Q: The target is an archaeal DNA-binding protein: MRDEYVRWIEEALWALDTAKILHREARYNAAAFYAQQAAELAVKALLYYVNEAPWGHSVRILLERYFEGTNMKPVDELLEAARELDRHYIPARYPNAHPDGTPHEAYDESTSRRAIEAAERES

The starting nanobody is: QLQLVESGGGLVQAGGSMRLSCAASGTSTFLEMGWHRQAPGKQRELVAKIISLFPVYDDSVKGRFTISRDNTKNTVYLQMNSLKVEDTAVYYCAAIPPGGGKKRYWGQGTQVTVSS

This is the structural model for those sequences.
Amino acid sequence: MRDEYVRWIEEALWALDTAKILHREARYNAAAFYAQQAAELAVKALLYYVNEAPWGHSVRILLERYFEGTNMKPVDELLEAARELDRHYIPARYPNAHPDGTPHEAYDESTSRRAIEAAERES
Amino acid sequence: QLQLVESGGGLVQAGGSMRLSCAASGTSTFLEMGWHRQAPGKQRELVAKIISLFPVYDDSVKGRFTISRDNTKNTVYLQMNSLKVEDTAVYYCAAIPPGGGKKRYWGQGTQVTVSS
């Protein structure tokens, strides 16, 4: 088995730690974005482990591909966490995803905490 | 430097159970941790490992062995149930620490002997 998946795990854990640092510093939109990135990288590592080419940024779609490719039953809690994180991929960074204001104004401590908790389930 | 210390091996009757433990020093975060085994005259082969939060098992042990991890103690466990003579091997703990360039570190191994 090739070990390519290992560097994807390493970056996933690095991204999760980055999200936690940003959360402690009240950078909640950035924390939510890196939480999504951590989970995306982790599920891509799983796909690399089973010799699948990981495409896209949706944690949910990547995770569904993993369950399907390995003949596993979908795990609802993991899919719920993935859907939470997918909601942050654009709005955490781009003002035009909001009717008014900026991403950093739209994200608060509780939203950031939920994102990090969701990423911990996927990482 | 990462050091892995296995414990829990020994002699057990077929059908019995045994729990292996592996404690790691030097870091609280692993990219991967698990167990391999080497039977006499055979190559070392994967038994079980945890990638992220996902356990992966060799087909020969599915349903009988369970891998688990206690991040607060930096420890991985292998619960082995319904043991068979074919499970007789030296069991090695293996781990990949962060920043290790994909280098897998190994413990010294613990003998598991299953008697009929």
């Amino acid at each position: 088995m090739r070990d390519e998946y290992v560097r994807w795990i390493e970056e996933a854990l690095w991204a999760l730690d980055t999200a936690k640092i940003l959360h402690r510093e009240a950078r909640y939109n950035a924390a939510a974005f890196y939480a999504q990135q951590a989970a995306e990288l982790a599920v891509k590592a799983l796909l690399y482990y089973v010799n699948e080419a990981p495409w896209g940024h949706s944690v949910r779609i990547l995770l569904e591909r993993y369950f399907e490719g390995t003949n596993m039953k979908p795990v609802d809690e993991l899919l719920e966490a993935a859907r939470e994180l997918d909601r942050h991929y654009i709005p955490a960074r781009y003002p035009n995803a909001h009717p008014d204001g900026t991403p950093h104004e739209a994200y608060d401590e509780s939203t950031s905490r939920r994102a990090i908790e969701a990423a911990e389930r996927e990482s | 430097q990462l050091q892995l210390v296995e414990s829990g091996g020994g002699l057990v009757q077929a059908g019995g159970s045994m729990r292996l433990s592996c404690a790691a020093s030097g870091t609280s975060t692993f990219l991967e941790m698990g167990w391999h085994r080497q039977a006499p005259g055979k190559q070392r082969e994967l038994v079980a490992k945890i990638i992220s939060l996902f356990p992966v098992y060799d087909d020969s042990v599915k349903g009988r062995f369970t891998i688990s991890r206690d991040n607060t103690k930096n420890t991985v466990y292998l619960q082995m149930n319904s043991l068979k003579v074919e499970d007789t091997a030296v069991y090695y703990c293996a781990a990949i620490p962060p920043g290790g360039g994909k280098k897998r570190y190994w413990g010294q191994g613990t003998q598991v002997t299953v008697s009929s």

A: Every structure and binding outcome discussed here is computed rather than measured.

Q: With each chain numbered sequentially, the first design changes the binder's glutamate 32 to methionine and phenylalanine 54 to isoleucine. What happens?

A: Glu32 in CDR1 hydrogen-bonds to target Tyr5, while Phe54 in CDR2 rests against target Leu46, Leu63, Tyr66 and Leu78. The pair is predicted to impair binding severely. The model finds no reliable placement for the nanobody, and either substitution could be responsible. The starting sequence remains the current lead.

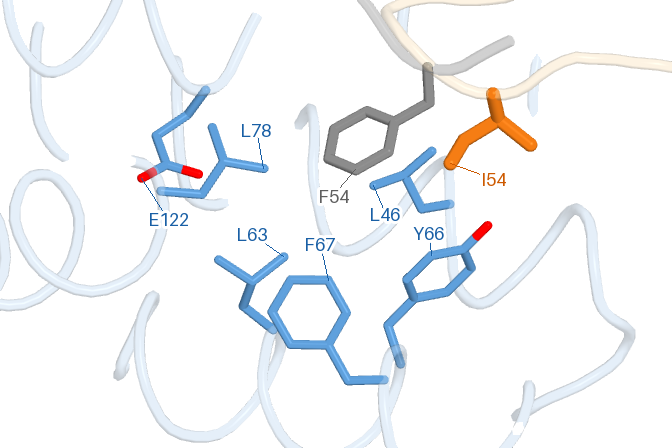
Phenylalanine 54 to isoleucine, with the old side chain in gray, the new one in orange and target residues, including Leu46, Leu63 and Tyr66, in blue. The close-ups each come from a single predicted structure, whose polar contacts are dashed; the text goes by what most predictions agree on, which may be fewer bonds.

Q: What about lysine 102 to glycine, in CDR3?

A: Lys102 lies against target Asp3. This design is more likely to bind, by the model, and becomes the current lead. Gly102 only grazes target Val6, so contacts hardly explain the gain; glycine may let the loop bend more comfortably.

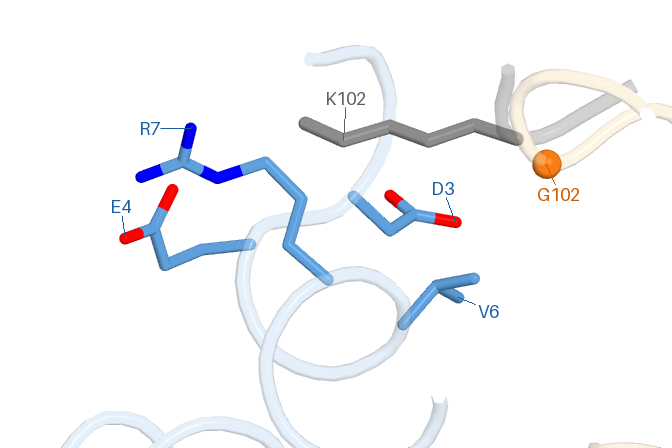
Lysine 102 to glycine, near target Asp3 and Val6.

Q: How does leucine 53 to tyrosine fare?

A: Leu53, in CDR2, touches Arg121 and Ser123 at the target's C-terminal end. Predicted binding is about the same, so leucine stays. Tyr53 keeps only the Ser123 contact, while binder Arg104 gains a hydrogen bond to target Tyr5. The position seems to have room for a ring without profiting from it.

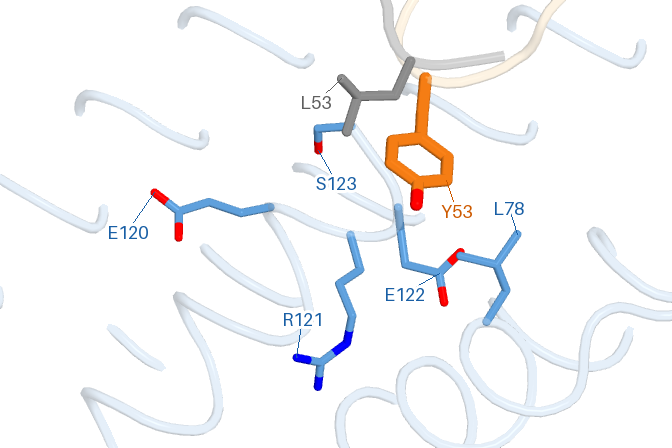
Leucine 53 to tyrosine, beside target Arg121, Glu122 and Ser123.

Q: And leucine 31 to methionine with phenylalanine 54 to tyrosine?

A: Leu31, in CDR1, meets target Ile9, Glu10 and Leu13, and Phe54 meets target Leu46, Leu63 and Leu78. The calculation has no real preference, and the current lead stands. The nanobody docks differently, however. Met31 contacts target Tyr5, Ile9, Ala45, Leu46 and Tyr49, its backbone hydrogen-bonding to Tyr49. Tyr54 hydrogen-bonds to target Glu77 and touches Leu78 and Arg121. This says little about how either residue would suit the earlier arrangement.

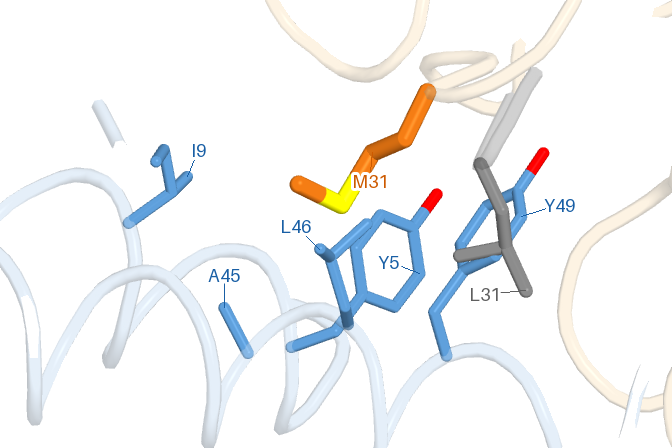
Leucine 31 to methionine, with the old binder laid onto the new pose, near target Tyr5, Ile9 and Tyr49.

Q: What comes of leucine 31 to valine plus glutamate 32 to tryptophan?

A: Leu31 lies along the target helix at Ile9, Glu10 and Leu13, and Glu32 bonds to target Tyr5. The design is strongly disfavored by the calculation and is dropped. No dependable complex emerges. Tryptophan is bulky and cannot accept a hydrogen bond as glutamate does, but this pair alone cannot assign blame.

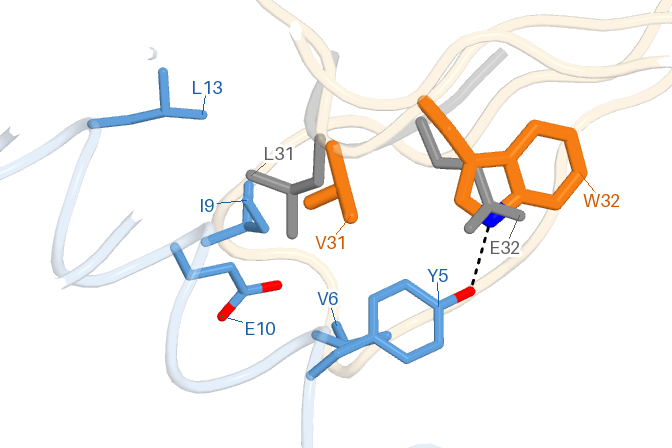
Leucine 31 to valine and glutamate 32 to tryptophan, with target Tyr5, Ile9 and Leu13.

Q: Suppose the substitutions are isoleucine 51 to arginine and phenylalanine 54 to arginine?

A: Ile51, in CDR2, nestles among target Tyr5, Ile9, Leu46 and Tyr49, and Phe54 among the target's leucines. This design is far less likely to bind, by the model, and is set aside. It has no convincing pose, plausibly because burying charges against a hydrophobic surface is costly.

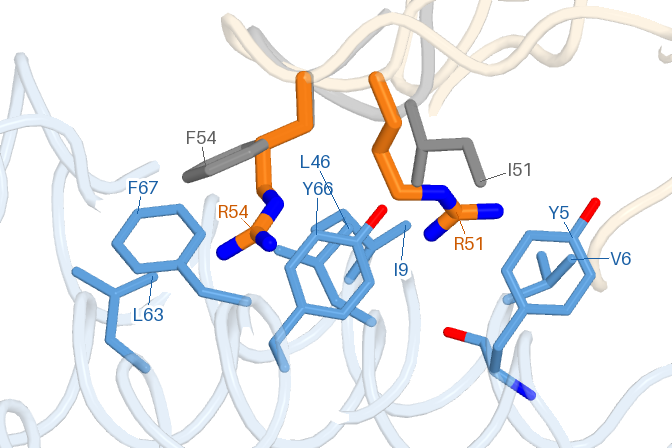
Isoleucine 51 and phenylalanine 54 to arginine, laid onto the earlier pose, near target Tyr5, Leu46 and Leu63.

Q: In CDR3, what about isoleucine 96 to valine with glycine 102 to serine?

A: Ile96 presses on target Val6, which Gly102 just brushes. The pair is predicted to impair binding greatly, so neither is kept. The model cannot place the binder with confidence. A shorter side chain may reach Val6 less well, or serine may restrict the loop; the effects are not separated.

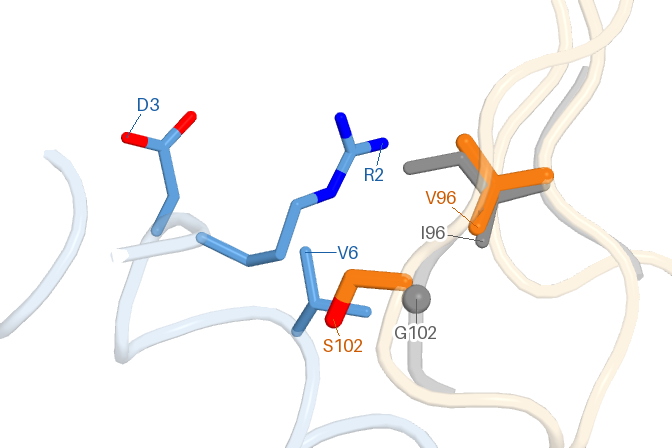
Isoleucine 96 to valine and glycine 102 to serine, by target Arg2, Asp3 and Val6.

Q: What does leucine 31 to valine do alone?

A: Leu31 contacts target Ile9, Glu10 and Leu13. The substitution is favored by the calculation and joins Gly102 in the current lead. Val31 keeps Ile9 and Glu10 and trades Leu13 for Val6, suggesting that a compact side chain fits this helix face better. It also points to Trp32 as the trouble in the earlier pair.

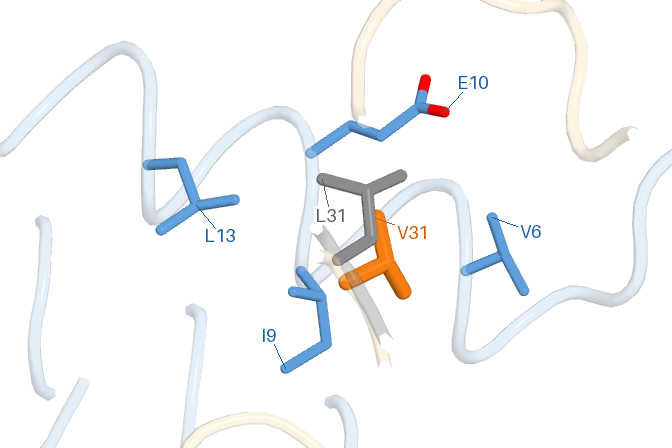
Leucine 31 to valine, facing target Val6, Ile9, Glu10 and Leu13.

Q: How about serine 52 to methionine with glycine 102 to glutamine?

A: Ser52, in CDR2, hydrogen-bonds to the backbone of target Ser123, and Gly102 skims target Arg2, Val6 and Glu10. The design is less likely to bind, by the model, and is not adopted. Met52 touches target Ile9, Leu13, Ala42 and Ser123, while Gln102 touches target Asp3 and Val6 and bonds to Asp3's backbone. These additions may not repay the loss of serine's hydrogen bond and of Val31's contact with target Glu10.

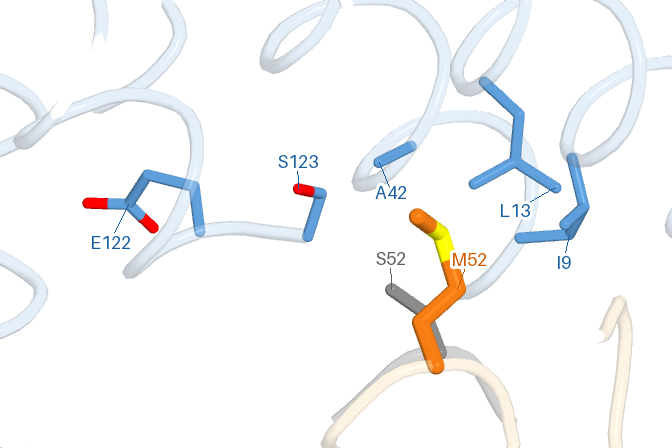
Serine 52 to methionine, among target Ile9, Leu13, Ala42 and Ser123.

Q: And isoleucine 51 to glutamate?

A: Ile51 sits between target Tyr5, Ile9, Leu46 and Tyr49. Glutamate is heavily disfavored by the calculation, so isoleucine stays. No trustworthy pose is found, probably because a carboxylate would give up its surrounding water for a largely nonpolar patch.

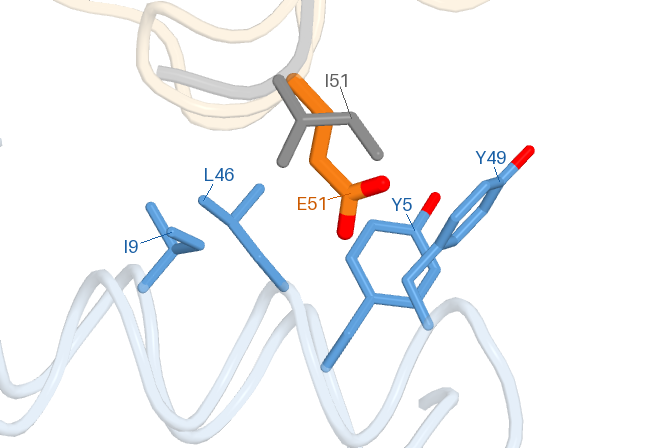
Isoleucine 51 to glutamate, laid onto the earlier pose, with target Tyr5, Ile9, Leu46 and Tyr49.

Q: What follows from glutamate 32 to phenylalanine?

A: Glu32 hydrogen-bonds to target Tyr5. This substitution alone is predicted to impair binding sharply, and the current lead is unchanged. The binder's placement becomes uncertain. A phenyl ring cannot replace the carboxylate as a partner for tyrosine's hydroxyl, and its bulk may also interfere.

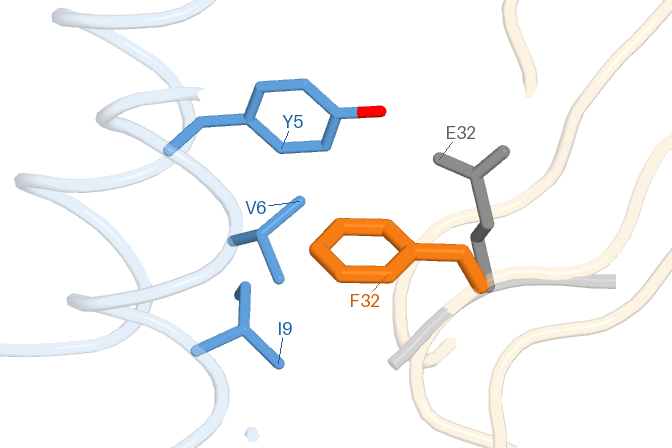
Glutamate 32 to phenylalanine, laid onto the earlier pose, near target Tyr5, Val6 and Ile9.

Q: What about threonine 29 to serine with leucine 53 to valine?

A: Thr29, in CDR1, leans on target Leu13, and Leu53 on target Arg121 and Ser123. The pair is predicted to improve binding, and both enter the current lead. Ser29 scarcely reaches Leu13, while Val53 lies against target Glu122 and Ser123. Smaller side chains may let the loops settle better, though neither substitution can be credited alone.

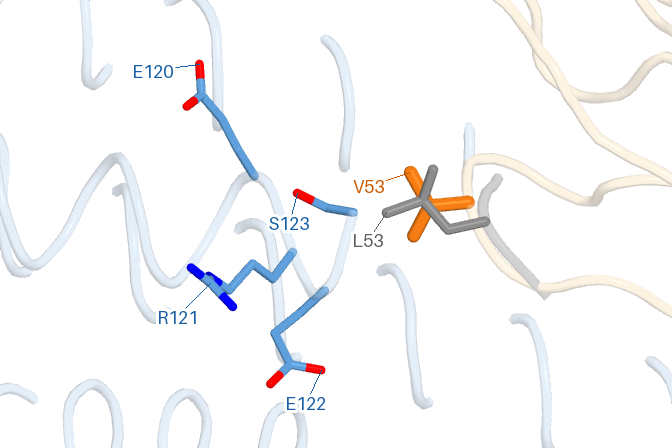
Leucine 53 to valine, alongside target Arg121, Glu122 and Ser123.

Q: How do glutamate 32 to isoleucine and phenylalanine 54 to methionine fare together?

A: Glu32 bonds to target Tyr5, and Phe54 now contacts target Leu46, Leu63 and Glu122. By the model, this design is much less likely to bind, and it is discarded. Ile32 touches target Tyr5 and Ile9, and Met54 reaches target Leu46, Tyr66 and Met72. Binder Ser52 gains a bond to the backbone of target Ala42, and Val53 a contact with target Leu78. Losing the Tyr5 bond, the aromatic ring or both apparently outweighs these gains.

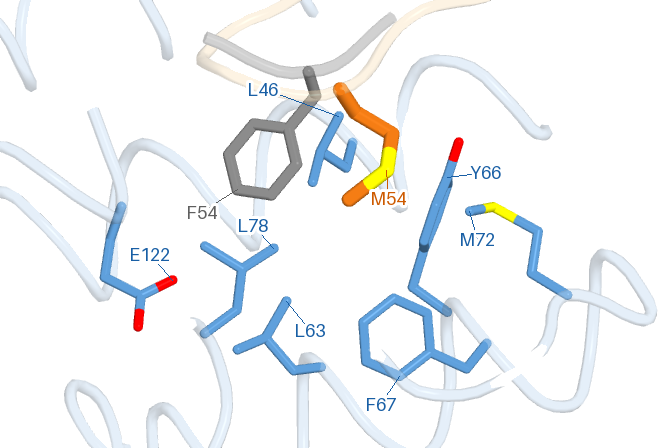
Phenylalanine 54 to methionine, among target Leu46, Leu63, Tyr66 and Met72.

Q: And arginine 104 to lysine?

A: Arg104, in CDR3, makes only glancing contact with target Tyr5. Predicted binding is essentially unchanged, and arginine is retained. Lys104 has no consistent partner on the target, suggesting that this position contributes little in the current lead.

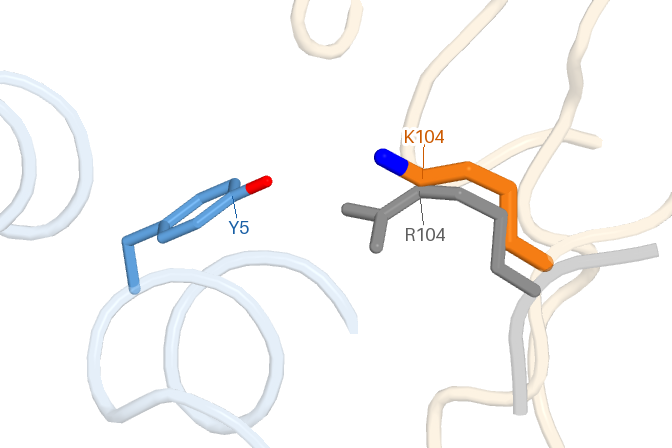
Arginine 104 to lysine, shown with target Tyr5.

Q: What happens with valine 31 to phenylalanine?

A: Val31 rests on target Val6, Ile9 and Glu10. The substitution is disfavored by the calculation, so valine remains. Phe31 contacts Ile9, Glu10 and Leu13, as leucine did, and binder Arg104 gains a hydrogen bond to target Tyr5. Again, a larger side chain seems to suit this helix face less well.

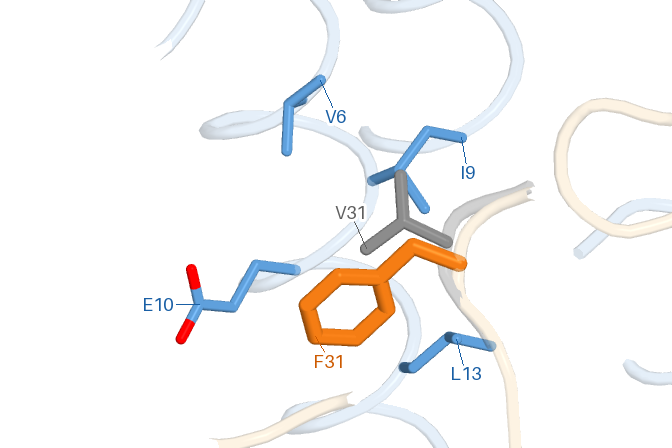
Valine 31 to phenylalanine, with target Val6, Ile9, Glu10 and Leu13.

Q: How about phenylalanine 54 to histidine?

A: Phe54 touches target Leu46, Leu63 and Glu122. The design is about as likely to bind, by the model, and the current lead holds. His54 keeps Leu46 and hydrogen-bonds to Glu122's backbone, which may offset the reduced hydrophobic contact.

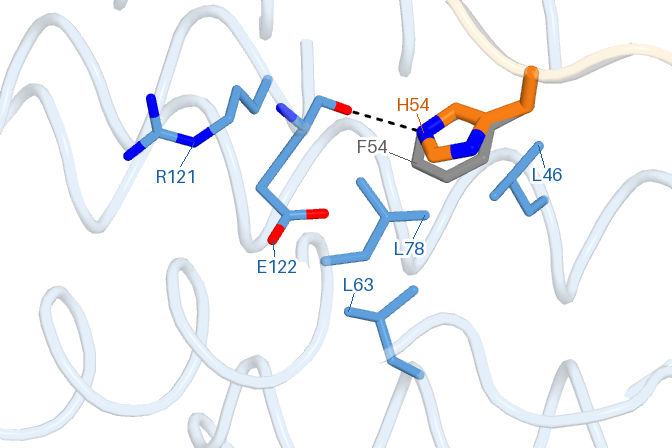
Phenylalanine 54 to histidine, near target Leu46, Leu63 and Glu122.

Q: And glutamate 32 to valine with phenylalanine 54 to leucine?

A: Glu32 bonds to target Tyr5, and Phe54 sits against target Leu46, Leu63 and Glu122. The pair is predicted to impair binding and is not kept. Val32 only brushes target Tyr5 and Ile9, while Leu54 meets target Leu46, Tyr66 and Leu78. Binder Ser52 again bonds to the backbone of target Ala42, and Val53 reaches target Leu78. The missing Tyr5 bond is a likely cost, but Leu54 may contribute.

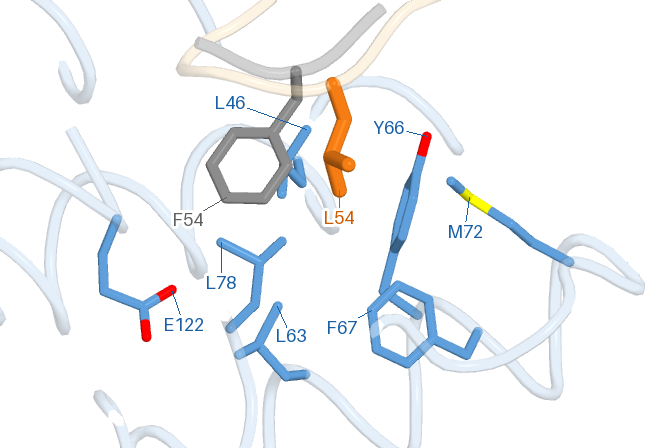
Phenylalanine 54 to leucine, among target Leu46, Tyr66 and Leu78.

Q: Which design is best overall?

A: The current lead, carrying Ser29, Val31, Val53 and Gly102. By the model, it is far more likely to bind than the start, and its interface is confidently predicted. Its sequence is: QLQLVESGGGLVQAGGSMRLSCAASGTSSFVEMGWHRQAPGKQRELVAKIISVFPVYDDSVKGRFTISRDNTKNTVYLQMNSLKVEDTAVYYCAAIPPGGGGKRYWGQGTQVTVSS

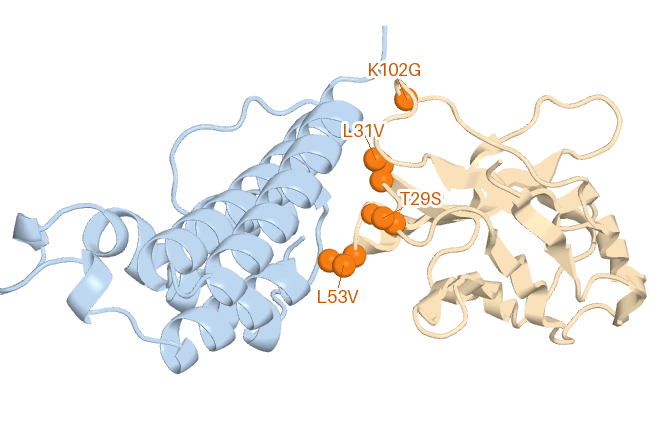
The whole final complex, with the target in pale blue, the binder in pale orange and side chains that differ from the start as orange spheres.

Q: What does this target want from a binder?

A: The predictions favor hydrophobic contact with its helices, supported by well-placed hydrogen bonds. Binder Ile51 covers target Tyr5, Ile9, Leu46 and Tyr49, a compact Val31 fits target Val6, Ile9 and Glu10, and Glu32 bonds to target Tyr5. At binder position 54, by target Leu46, phenylalanine and histidine do about equally well; side chains without rings appear only in disfavored pairs, so the need for a ring is unproven.

Small Ser52 and Val53 hold the target's C-terminal end, and Ile96 covers target Val6, with glycine preferred at binder position 102. Binder Lys49 bonds to target Tyr5 and Tyr49, and binder Val56 touches Tyr49, though neither is varied. The predictions argue against charge at position 51, bulk at position 31 and, most consistently, hydrophobic replacements for Glu32.